The target was a magnesium transporter MgtE N-terminal domain-containing protein from Brachyspira.

Target sequence, possibly one domain of the protein: MLKELLLPEIEDLIEQNQWEDISEILSLWQEAETADLITSIKKNEDKINIFKTLPKEYSIKVFPELVSIDQEHIIESMTDDEKKRIT

Starting nanobody, numbered sequentially along the chain: EVQLVESGGGLVQPGGSLRLSCAASGGTFSKSMMGWFRQAPGKEREFVAAIAIRIRITAYADSVKGRFTISADNSKNTAYLQMNSLKPEDTAVYYCAKFRPGGDLDWGQGTLVTVSS

Predicted structure:
Amino acid sequence: MLKELLLPEIEDLIEQNQWEDISEILSLWQEAETADLITSIKKNEDKINIFKTLPKEYSIKVFPELVSIDQEHIIESMTDDEKKRIT
Amino acid sequence: EVQLVESGGGLVQPGGSLRLSCAASGGTFSKSMMGWFRQAPGKEREFVAAIAIRIRITAYADSVKGRFTISADNSKNTAYLQMNSLKPEDTAVYYCAKFRPGGDLDWGQGTLVTVSS
């Protein structure tokens, strides 16, 4: 619901590299809705930037809601220490 | 404790306008996302509009887009819903909401809007 209404605004923020503004909005959503938004983002680099900018405790709850391919791309972008926080 | 108090509801004729107010207390207003929801008799509560206050990004349900405008005044800790071109199907109890981290909502008590001849 919020994903469909706000996706154009989120895409504008992505183009402006306003990752902290995106994180402020998304951290107020249920984790499944944020995962659904990430599914809709076209570039893997943008998915990774969004995920890594989320508050850590929120992102731990978002990760299991992501589709498998997005989980894989995000994991591949991470250090071993970052991976431990999610798993 | 967050408290939300709606006001401005009432009886209005089709084509008329109303402005709803939601005064917020307790918690931080400027980094909040605030919204309006409505519930018609016998129906589920539905989303109407939301605003991310600091960054001034807004969202609207398709059924109200172009007719309703959400806004906020940080100096008064108040969100507003300007409702223009009102229709009988806009008749509902309107609830102010504040988004909490992780997607829970704080709710106001509601204000009744009746659009009828």
């Amino acid at each position: 619901m919020l994903k469909e209404l706000l996706l154009p605004e989120i895409e504008d923020l992505i183009e402006q590299n306003q990752w902290e503004d995106i994180s402020e909005i998304l951290s107020l959503w249920q984790e499944a809705e944020t995962a659904d938004l990430i599914t809709s983002i076209k570039k893997n680099e943008d998915k990774i930037n969004i995920f890594k900018t989320l508050p850590k405790e929120y992102s731990i709850k978002v990760f299991p809601e992501l589709v498998s391919i997005d989980q894989e791309h995000i994991i591949e972008s991470m250090t071993d220490d970052e991976k431990k926080r999610i798993t | 404790e967050v408290q939300l108090v709606e006001s401005g509801g009432g009886l209005v004729q089709p084509g008329g306008s109303l402005r709803l107010s939601c005064a917020a207390s307790g918690g931080t207003f400027s980094k909040s996302m605030m919204g309006w929801f409505r519930q018609a008799p016998g129906k589920e509560r539905e989303f109407v509009a939301a605003i991310a206050i600091r960054i001034r990004i807004t969202a609207y349900a398709d059924s109200v887009k172009g007719r309703f405008t959400i806004s906020a005044d940080n100096s008064k800790n108040t969100a507003y819903l300007q409702m223009n071109s009102l229709k009988p199907e806009d008749t509902a109890v309107y609830y102010c909401a504040k988004f909490r981290p992780g997607g829970d909502l704080d709710w106001g008590q509601g204000t009744l809007v009746t659009v009828s001849s």

All structures and changes in binding described here were computed, not measured.

## Variant 1: positions 54 and 101

The nanobody's mutations were R to Q at position 54 in CDR2 and P to D at position 101 in CDR3. R54 had formed salt bridges with target D21 and E24, while P101 had rested against target L28. The variant was predicted to bind much more weakly, and no reliable pose emerged. Glutamine cannot replace arginine's charge, and aspartate is a poor neighbor for leucine, so either could have been responsible. The starting design remained the template, the best design so far.

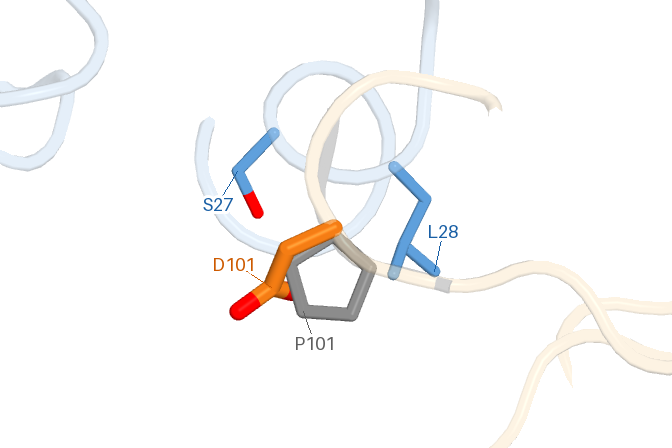
P to D at position 101, overlaid on the template's pose near target S27 and L28, with the old side chain gray, the new one orange and target residues blue. Each close-up shows one of several predicted models, with close polar atoms joined by dashes; the text counts only contacts that most of the models share.

## Variant 2: positions 101 and 102

This variant had P to Q at position 101 and G to S at position 102. P101 had touched target L28, and the backbone of G102 had hydrogen-bonded to that of target S27. Predicted affinity was far lower, with no trustworthy placement. Backbone pairing needs a close approach, which even serine may have hindered, though the polar glutamine could also have contributed.

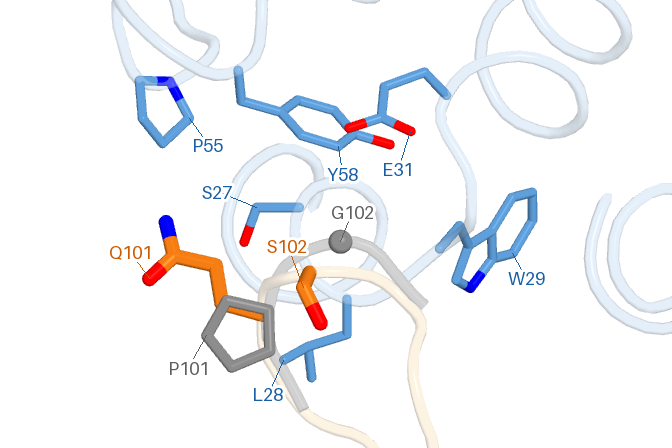
P to Q at position 101 and G to S at position 102, overlaid on the template's pose near target S27, L28 and W29.

## Variant 3: positions 55 and 101

I to M at position 55 in CDR2 was paired with P to D at position 101. I55 had lain against target D21 and I25, and P101 against target L28. The pair was computed to be unfavorable, and the pose was uncertain. The drop was smaller than in variant 1, which shared D101, hinting that losing R54 cost more than exchanging one hydrophobic residue for another at 55.

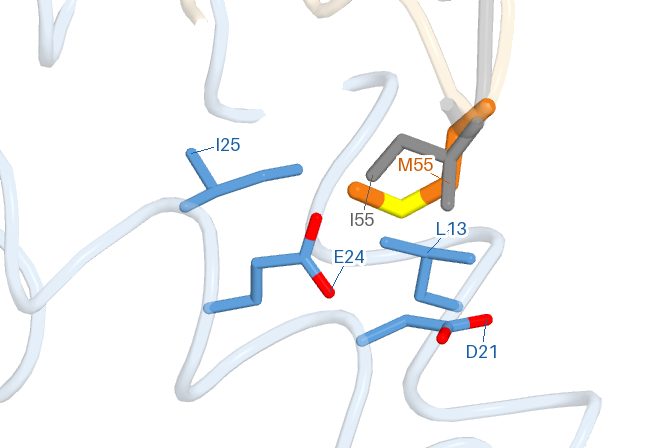
I to M at position 55, near target D21, E24 and I25.

## Variant 4: positions 59 and 102

Here the mutations were A to Y at position 59 in CDR2 and G to M at position 102. A59 had contacted target L6, and G102 had paired with the backbone of target S27. By the model, this variant was much less likely to bind, and it had no dependable pose. Both mutations put large side chains where very small ones had sat, so crowding was plausible.

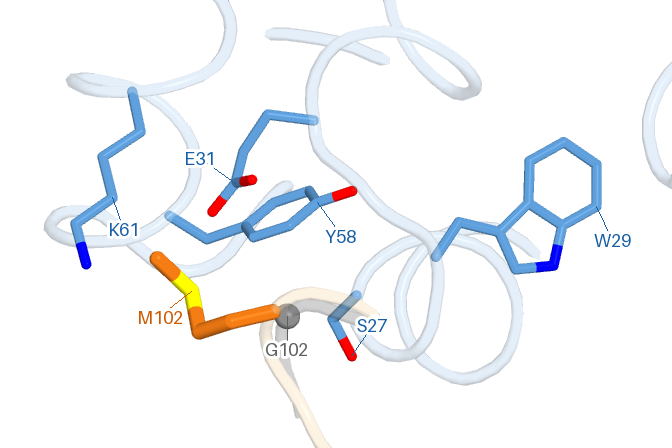
G to M at position 102, overlaid on the template's pose near target S27, W29 and E31.

## Variant 5: positions 100 and 103

CDR3 received R to W at position 100 and G to A at position 103. R100 had only grazed target L28, whereas G103 had made a backbone hydrogen bond to it. The combination was predicted to be harmful, and the model could not settle on a pose. The bulky tryptophan or the added methyl group may have disturbed how the loop lay against the target.

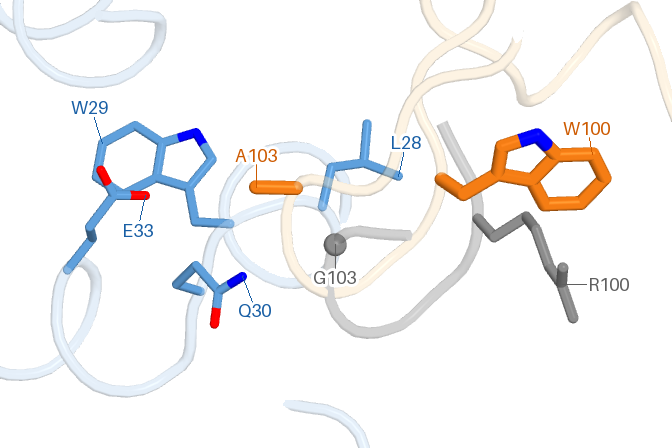
R to W at position 100 and G to A at position 103, near target L28, W29 and Q30.

## Variant 6: positions 59 and 102

A to P at position 59 came with G to I at position 102. The alanine had touched target L6, and the glycine had hydrogen-bonded to target S27. Predicted affinity fell sharply, leaving no credible pose. Proline can disrupt a beta strand, and branched isoleucine allows far fewer backbone shapes than glycine, so both were suspects.

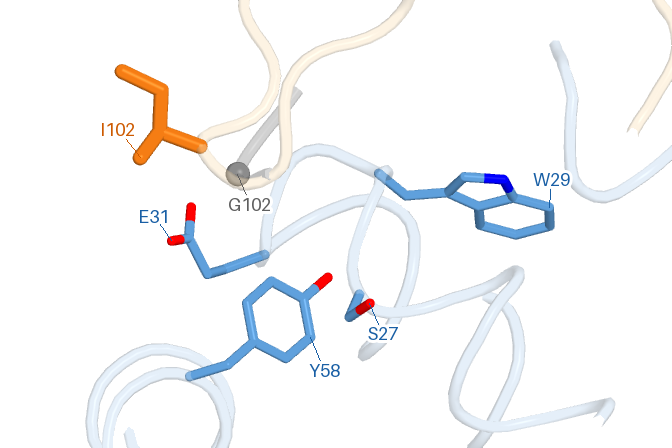
G to I at position 102, overlaid on the template's pose near target S27, W29 and E31.

## Variant 7: positions 54 and 103

The mutations were R to I at position 54 and G to D at position 103. R54 had paired with target D21 and E24, and G103 with the backbone of target L28. The variant was computed to be strongly unfavorable and could not be placed reliably. Removing a positive charge and adding a negative one probably suited this acidic target poorly, as might the loss of glycine.

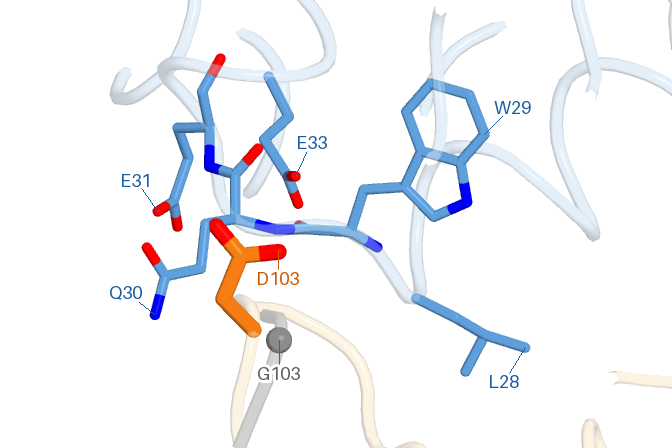
G to D at position 103, overlaid on the template's pose near target L28, Q30 and E31.

## Variant 8: positions 100 and 101

This variant combined R to K at position 100 with P to L at position 101. Both old residues had met target L28, the arginine only lightly. It was predicted to bind more tightly and became the template. L101 now lay against target S27, E57 and Y58, while K100 just brushed target S27 and L28. The nanobody's M33 and F99 also gained contact with target L28. Leucine's longer hydrophobic reach was a likely reason, although the lysine's share was not tested separately.

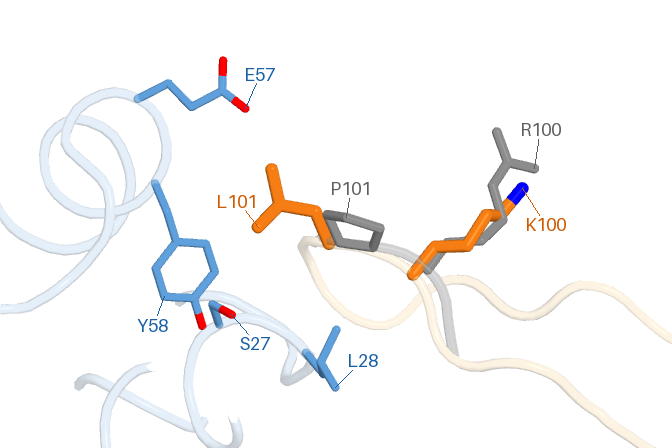
R to K at position 100 and P to L at position 101, near target S27, L28, E57 and Y58.

## Variant 9: positions 57 and 102

I to L at position 57 in CDR2 was combined with G to F at position 102. I57 had contacted target E9 and L13, and G102 the backbone of target S27. The model rated binding much less likely and found no convincing pose. Since the first mutation was conservative, the ring replacing glycine seemed the likelier cause.

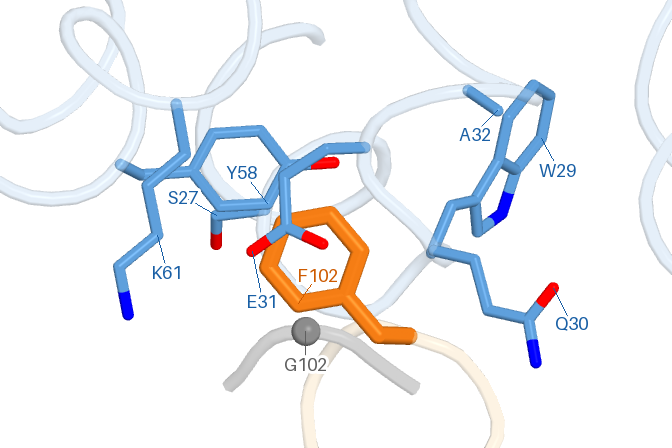
G to F at position 102, overlaid on the template's pose near target S27, W29 and Y58.

## Variant 10: positions 55 and 100

The mutations were I to F at position 55 and K to Y at position 100. I55 had sat against target D21 and I25, and K100 had skimmed target S27 and L28. Binding was predicted to be far weaker, with the pose unresolved. The rings may have fitted poorly, and the lysine's positive charge may have been useful near an acidic target despite its slight contact.

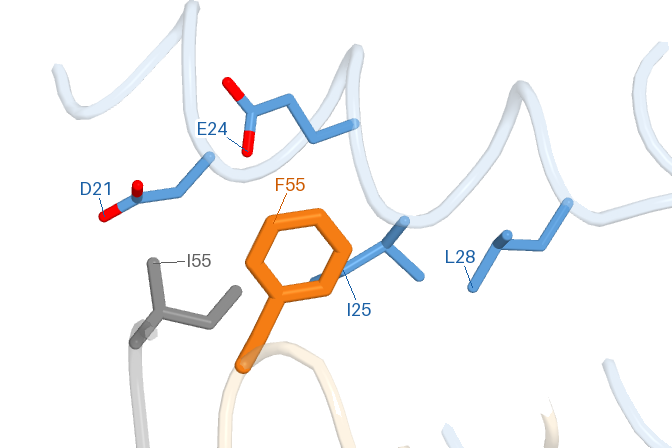
I to F at position 55, near target D21, E24, I25 and L28.

## Variant 11: positions 100 and 102

K to L at position 100 accompanied G to D at position 102. K100 had been in light contact with target S27 and L28, and G102 had hydrogen-bonded to that serine. The mutations were predicted to be very harmful, and no reliable complex emerged. Together they made CDR3 more negative and removed a glycine from the backbone pairing, either of which could explain the result.

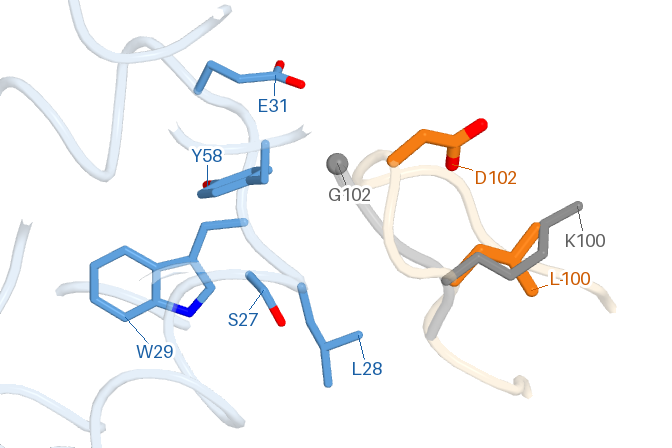
K to L at position 100 and G to D at position 102, overlaid on the template's pose near target S27, L28 and E31.

## Variant 12: positions 52 and 55

CDR2 received A to V at position 52 and I to L at position 55. A52 had made no consistent contact, while I55 had touched target D21 and I25. Predicted affinity was higher, and both mutations were carried into the template. V52 now reached target I25, and L55 kept the isoleucine's partners. A little more hydrophobic bulk probably improved the fit around that helix residue, though neither mutation was tested alone.

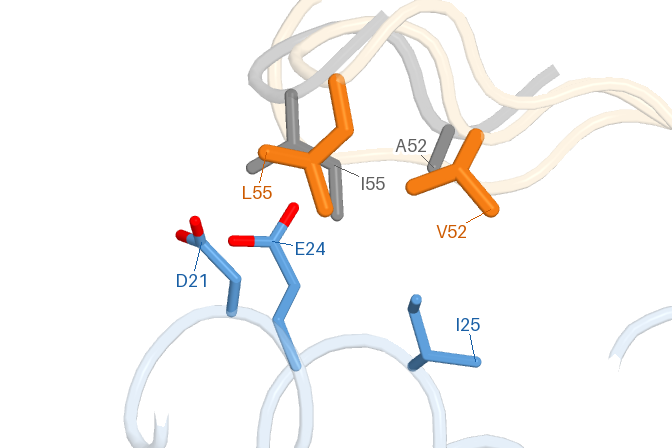
A to V at position 52 and I to L at position 55, near target D21, E24 and I25.

## Variant 13: positions 57 and 103

This variant had I to Y at position 57 and G to M at position 103. I57 had leaned on target E9, and G103 had bonded to the backbone of target L28. It was computed to be highly unfavorable, with no dependable placement. Tyrosine may have crowded the target helix, or methionine may have obstructed the backbone pairing.

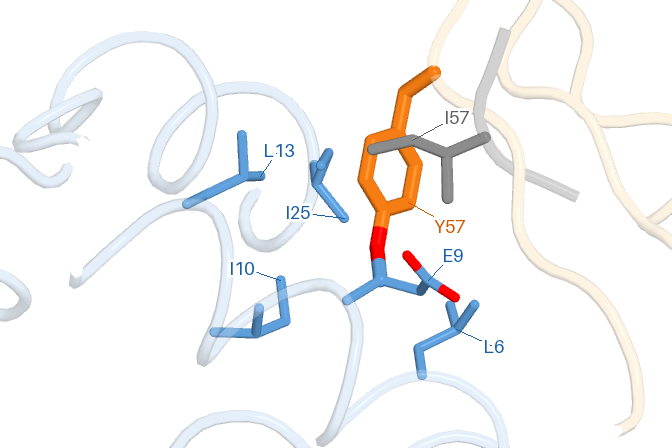
I to Y at position 57, near target L6, E9 and L13.

## Variant 14: positions 52 and 103

V to F at position 52 was paired with G to A at position 103. V52 had contacted target I25, and G103 had hydrogen-bonded to target L28. The variant was predicted to bind more weakly. Yet F52 touched target L6, I25 and L28, A103 kept the hydrogen bond while meeting target W29 and Q30, and the nanobody's L101 reached target P55. The added contacts did not explain the outcome, although strain from the extra bulk was possible.

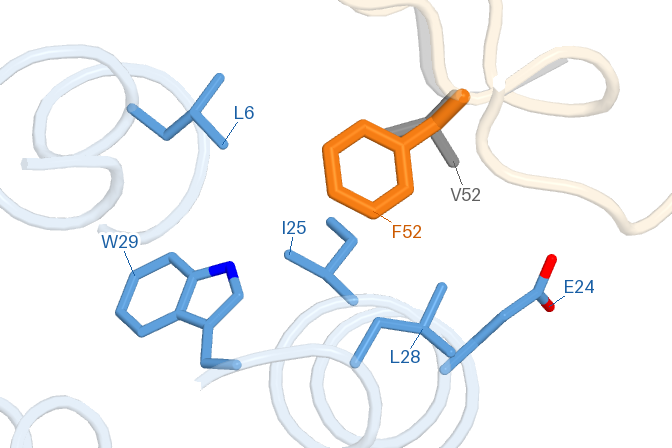
V to F at position 52, near target L6, I25 and L28.

## Variant 15: positions 55 and 58

The mutations were L to P at position 55 and T to N at position 58, both in CDR2. L55 had rested on target D21 and I25, and T58 had grazed target L6. By the model, the variant was less likely to bind. The new proline kept the leucine's partners, but N58 had no lasting contact. Nanobody M33 lost target L2, and nanobody A59 lost target L5 and L6, suggesting a shift away from the target's first helix.

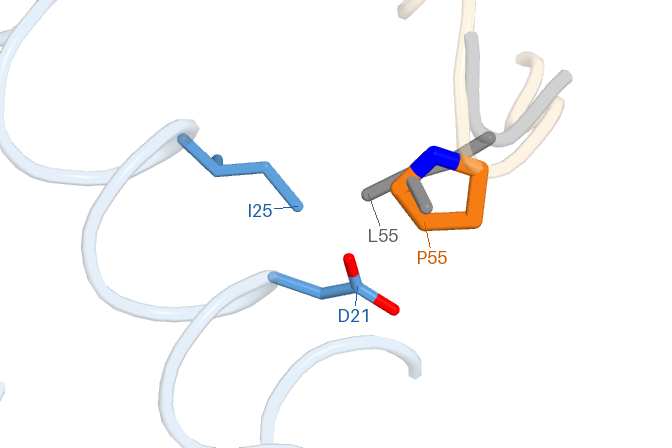
L to P at position 55, near target D21 and I25.

## Variant 16: positions 33 and 102

M to L at position 33 in CDR1 came with G to K at position 102. M33 had contacted target L2 and L28, and G102 the backbone of target S27. Predicted affinity was much lower, and the pose was unreliable. Even a positive residue at 102 went the way of the earlier replacements, pointing to a need for glycine itself, though the leucine may have contributed.

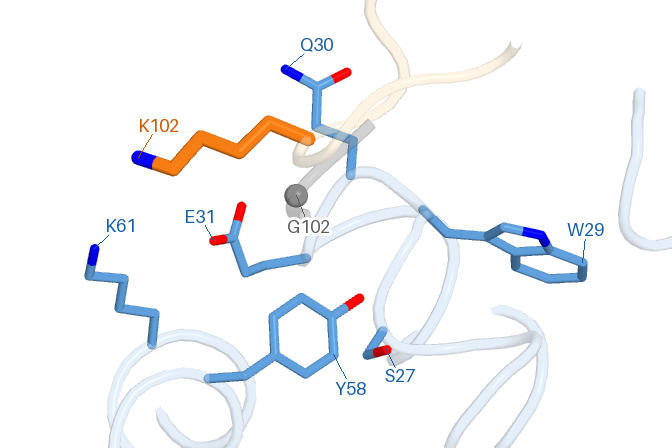
G to K at position 102, near target S27, E31 and Y58.

## Variant 17: positions 104 and 105

CDR3 received D to G at position 104 and L to A at position 105. Neither old residue had touched the target consistently. The pair was predicted to be helpful and joined the template. The new residues made no steady contact either. Elsewhere, nanobody M33 gained target L6 and nanobody A50 gained target L2, while nanobody F47 lost target M1 and nanobody A59 lost target L6. The effect was presumably indirect, perhaps through a more adaptable loop or less negative charge.

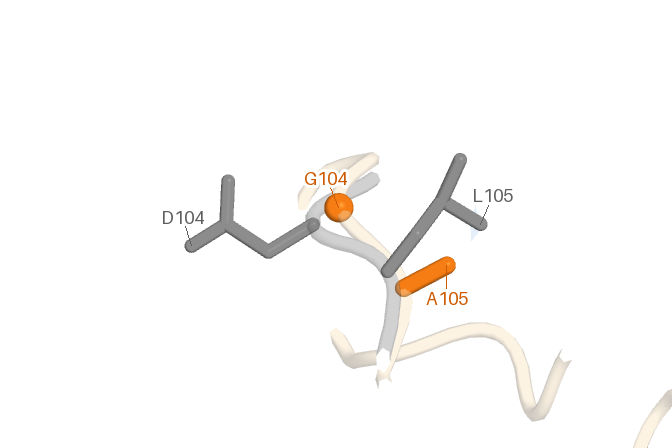
D to G at position 104 and L to A at position 105, with no target residue close enough to draw.

## Variant 18: positions 52 and 103

V to M at position 52 was combined with G to V at position 103. V52 had lain against target I25, and G103 had paired with the backbone of target L28. The variant was predicted to bind far more weakly and lacked a trustworthy pose. Branched valine may have distorted the backbone pairing, or methionine may have been too long for its site.

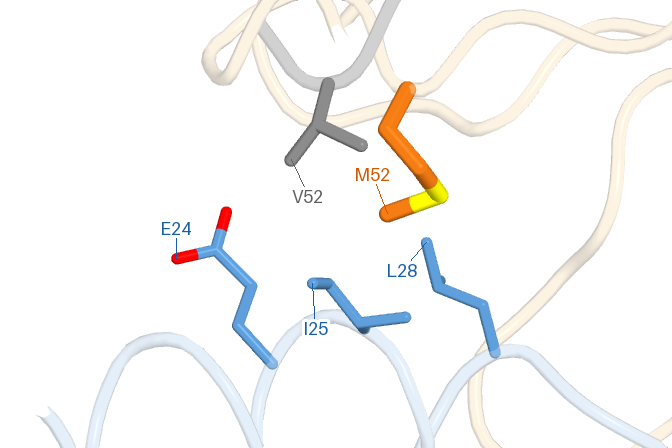
V to M at position 52, near target E24, I25 and L28.

## Variant 19: positions 54 and 101

The mutations were R to S at position 54 and L to E at position 101. R54 had made salt bridges with target D21 and E24, and L101 had contacted target S27, E57 and Y58. They were computed to be strongly unfavorable, with no credible placement. Serine could not supply the charge pairing, and the new glutamate was probably repelled by target E57.

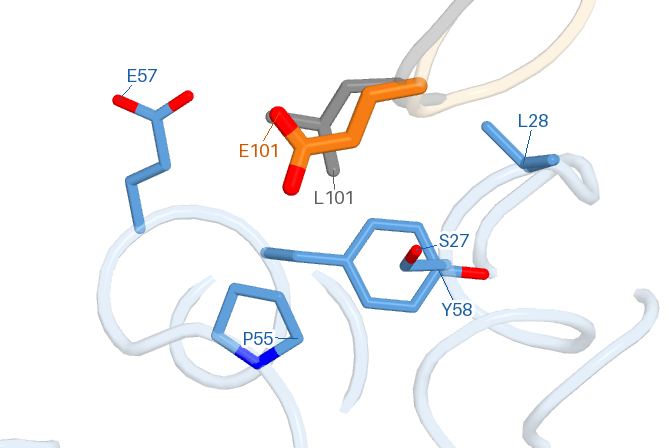
L to E at position 101, overlaid on the template's pose near target S27, E57 and Y58.

## What the target wants from a binder

The best design was variant 17, which also carried the mutations of variants 8 and 12. It was predicted to bind far more tightly than the starting nanobody, with moderate confidence in the modelled interface.

Final sequence: EVQLVESGGGLVQPGGSLRLSCAASGGTFSKSMMGWFRQAPGKEREFVAAIVIRLRITAYADSVKGRFTISADNSKNTAYLQMNSLKPEDTAVYYCAKFKLGGGADWGQGTLVTVSS

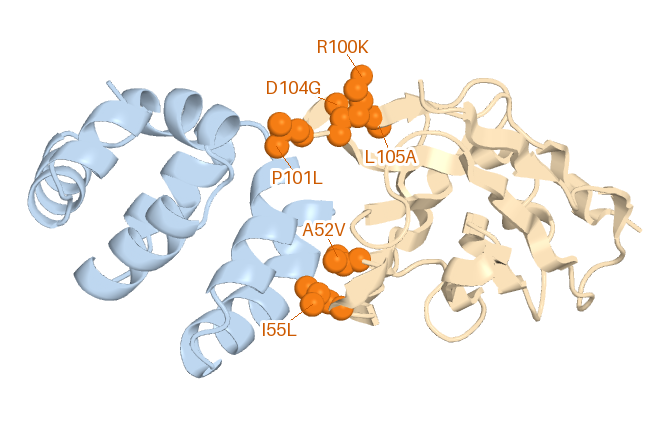
The final complex, with the target pale blue, the nanobody pale orange and side chains differing from the start as orange spheres.

The predictions favored hydrophobic cover for the target's helical L2, L5, L6 and L28, supplied by nanobody M33, F47, A50, A59 and F99. In CDR2, they favored medium aliphatic side chains: V52 and L55 against target I25, and I57 against target E9. They also favored the positive R54 opposite target D21 and E24.

In CDR3, the preferred arrangement was a basic residue at 100, leucine at 101 reaching target S27, E57 and Y58, and glycines at 102 and 103 hydrogen-bonding to the backbone of target S27 and L28. Small, uncharged residues suited 104 and 105.

The predictions argued against replacing either of those glycines or R54, putting acidic or polar residues at 101, and adding aromatic bulk at 52, 55, 57, 59 or 100. Because the mutations always came in pairs, the warnings that recurred with different partners, above all at 102 and 103, were the best supported.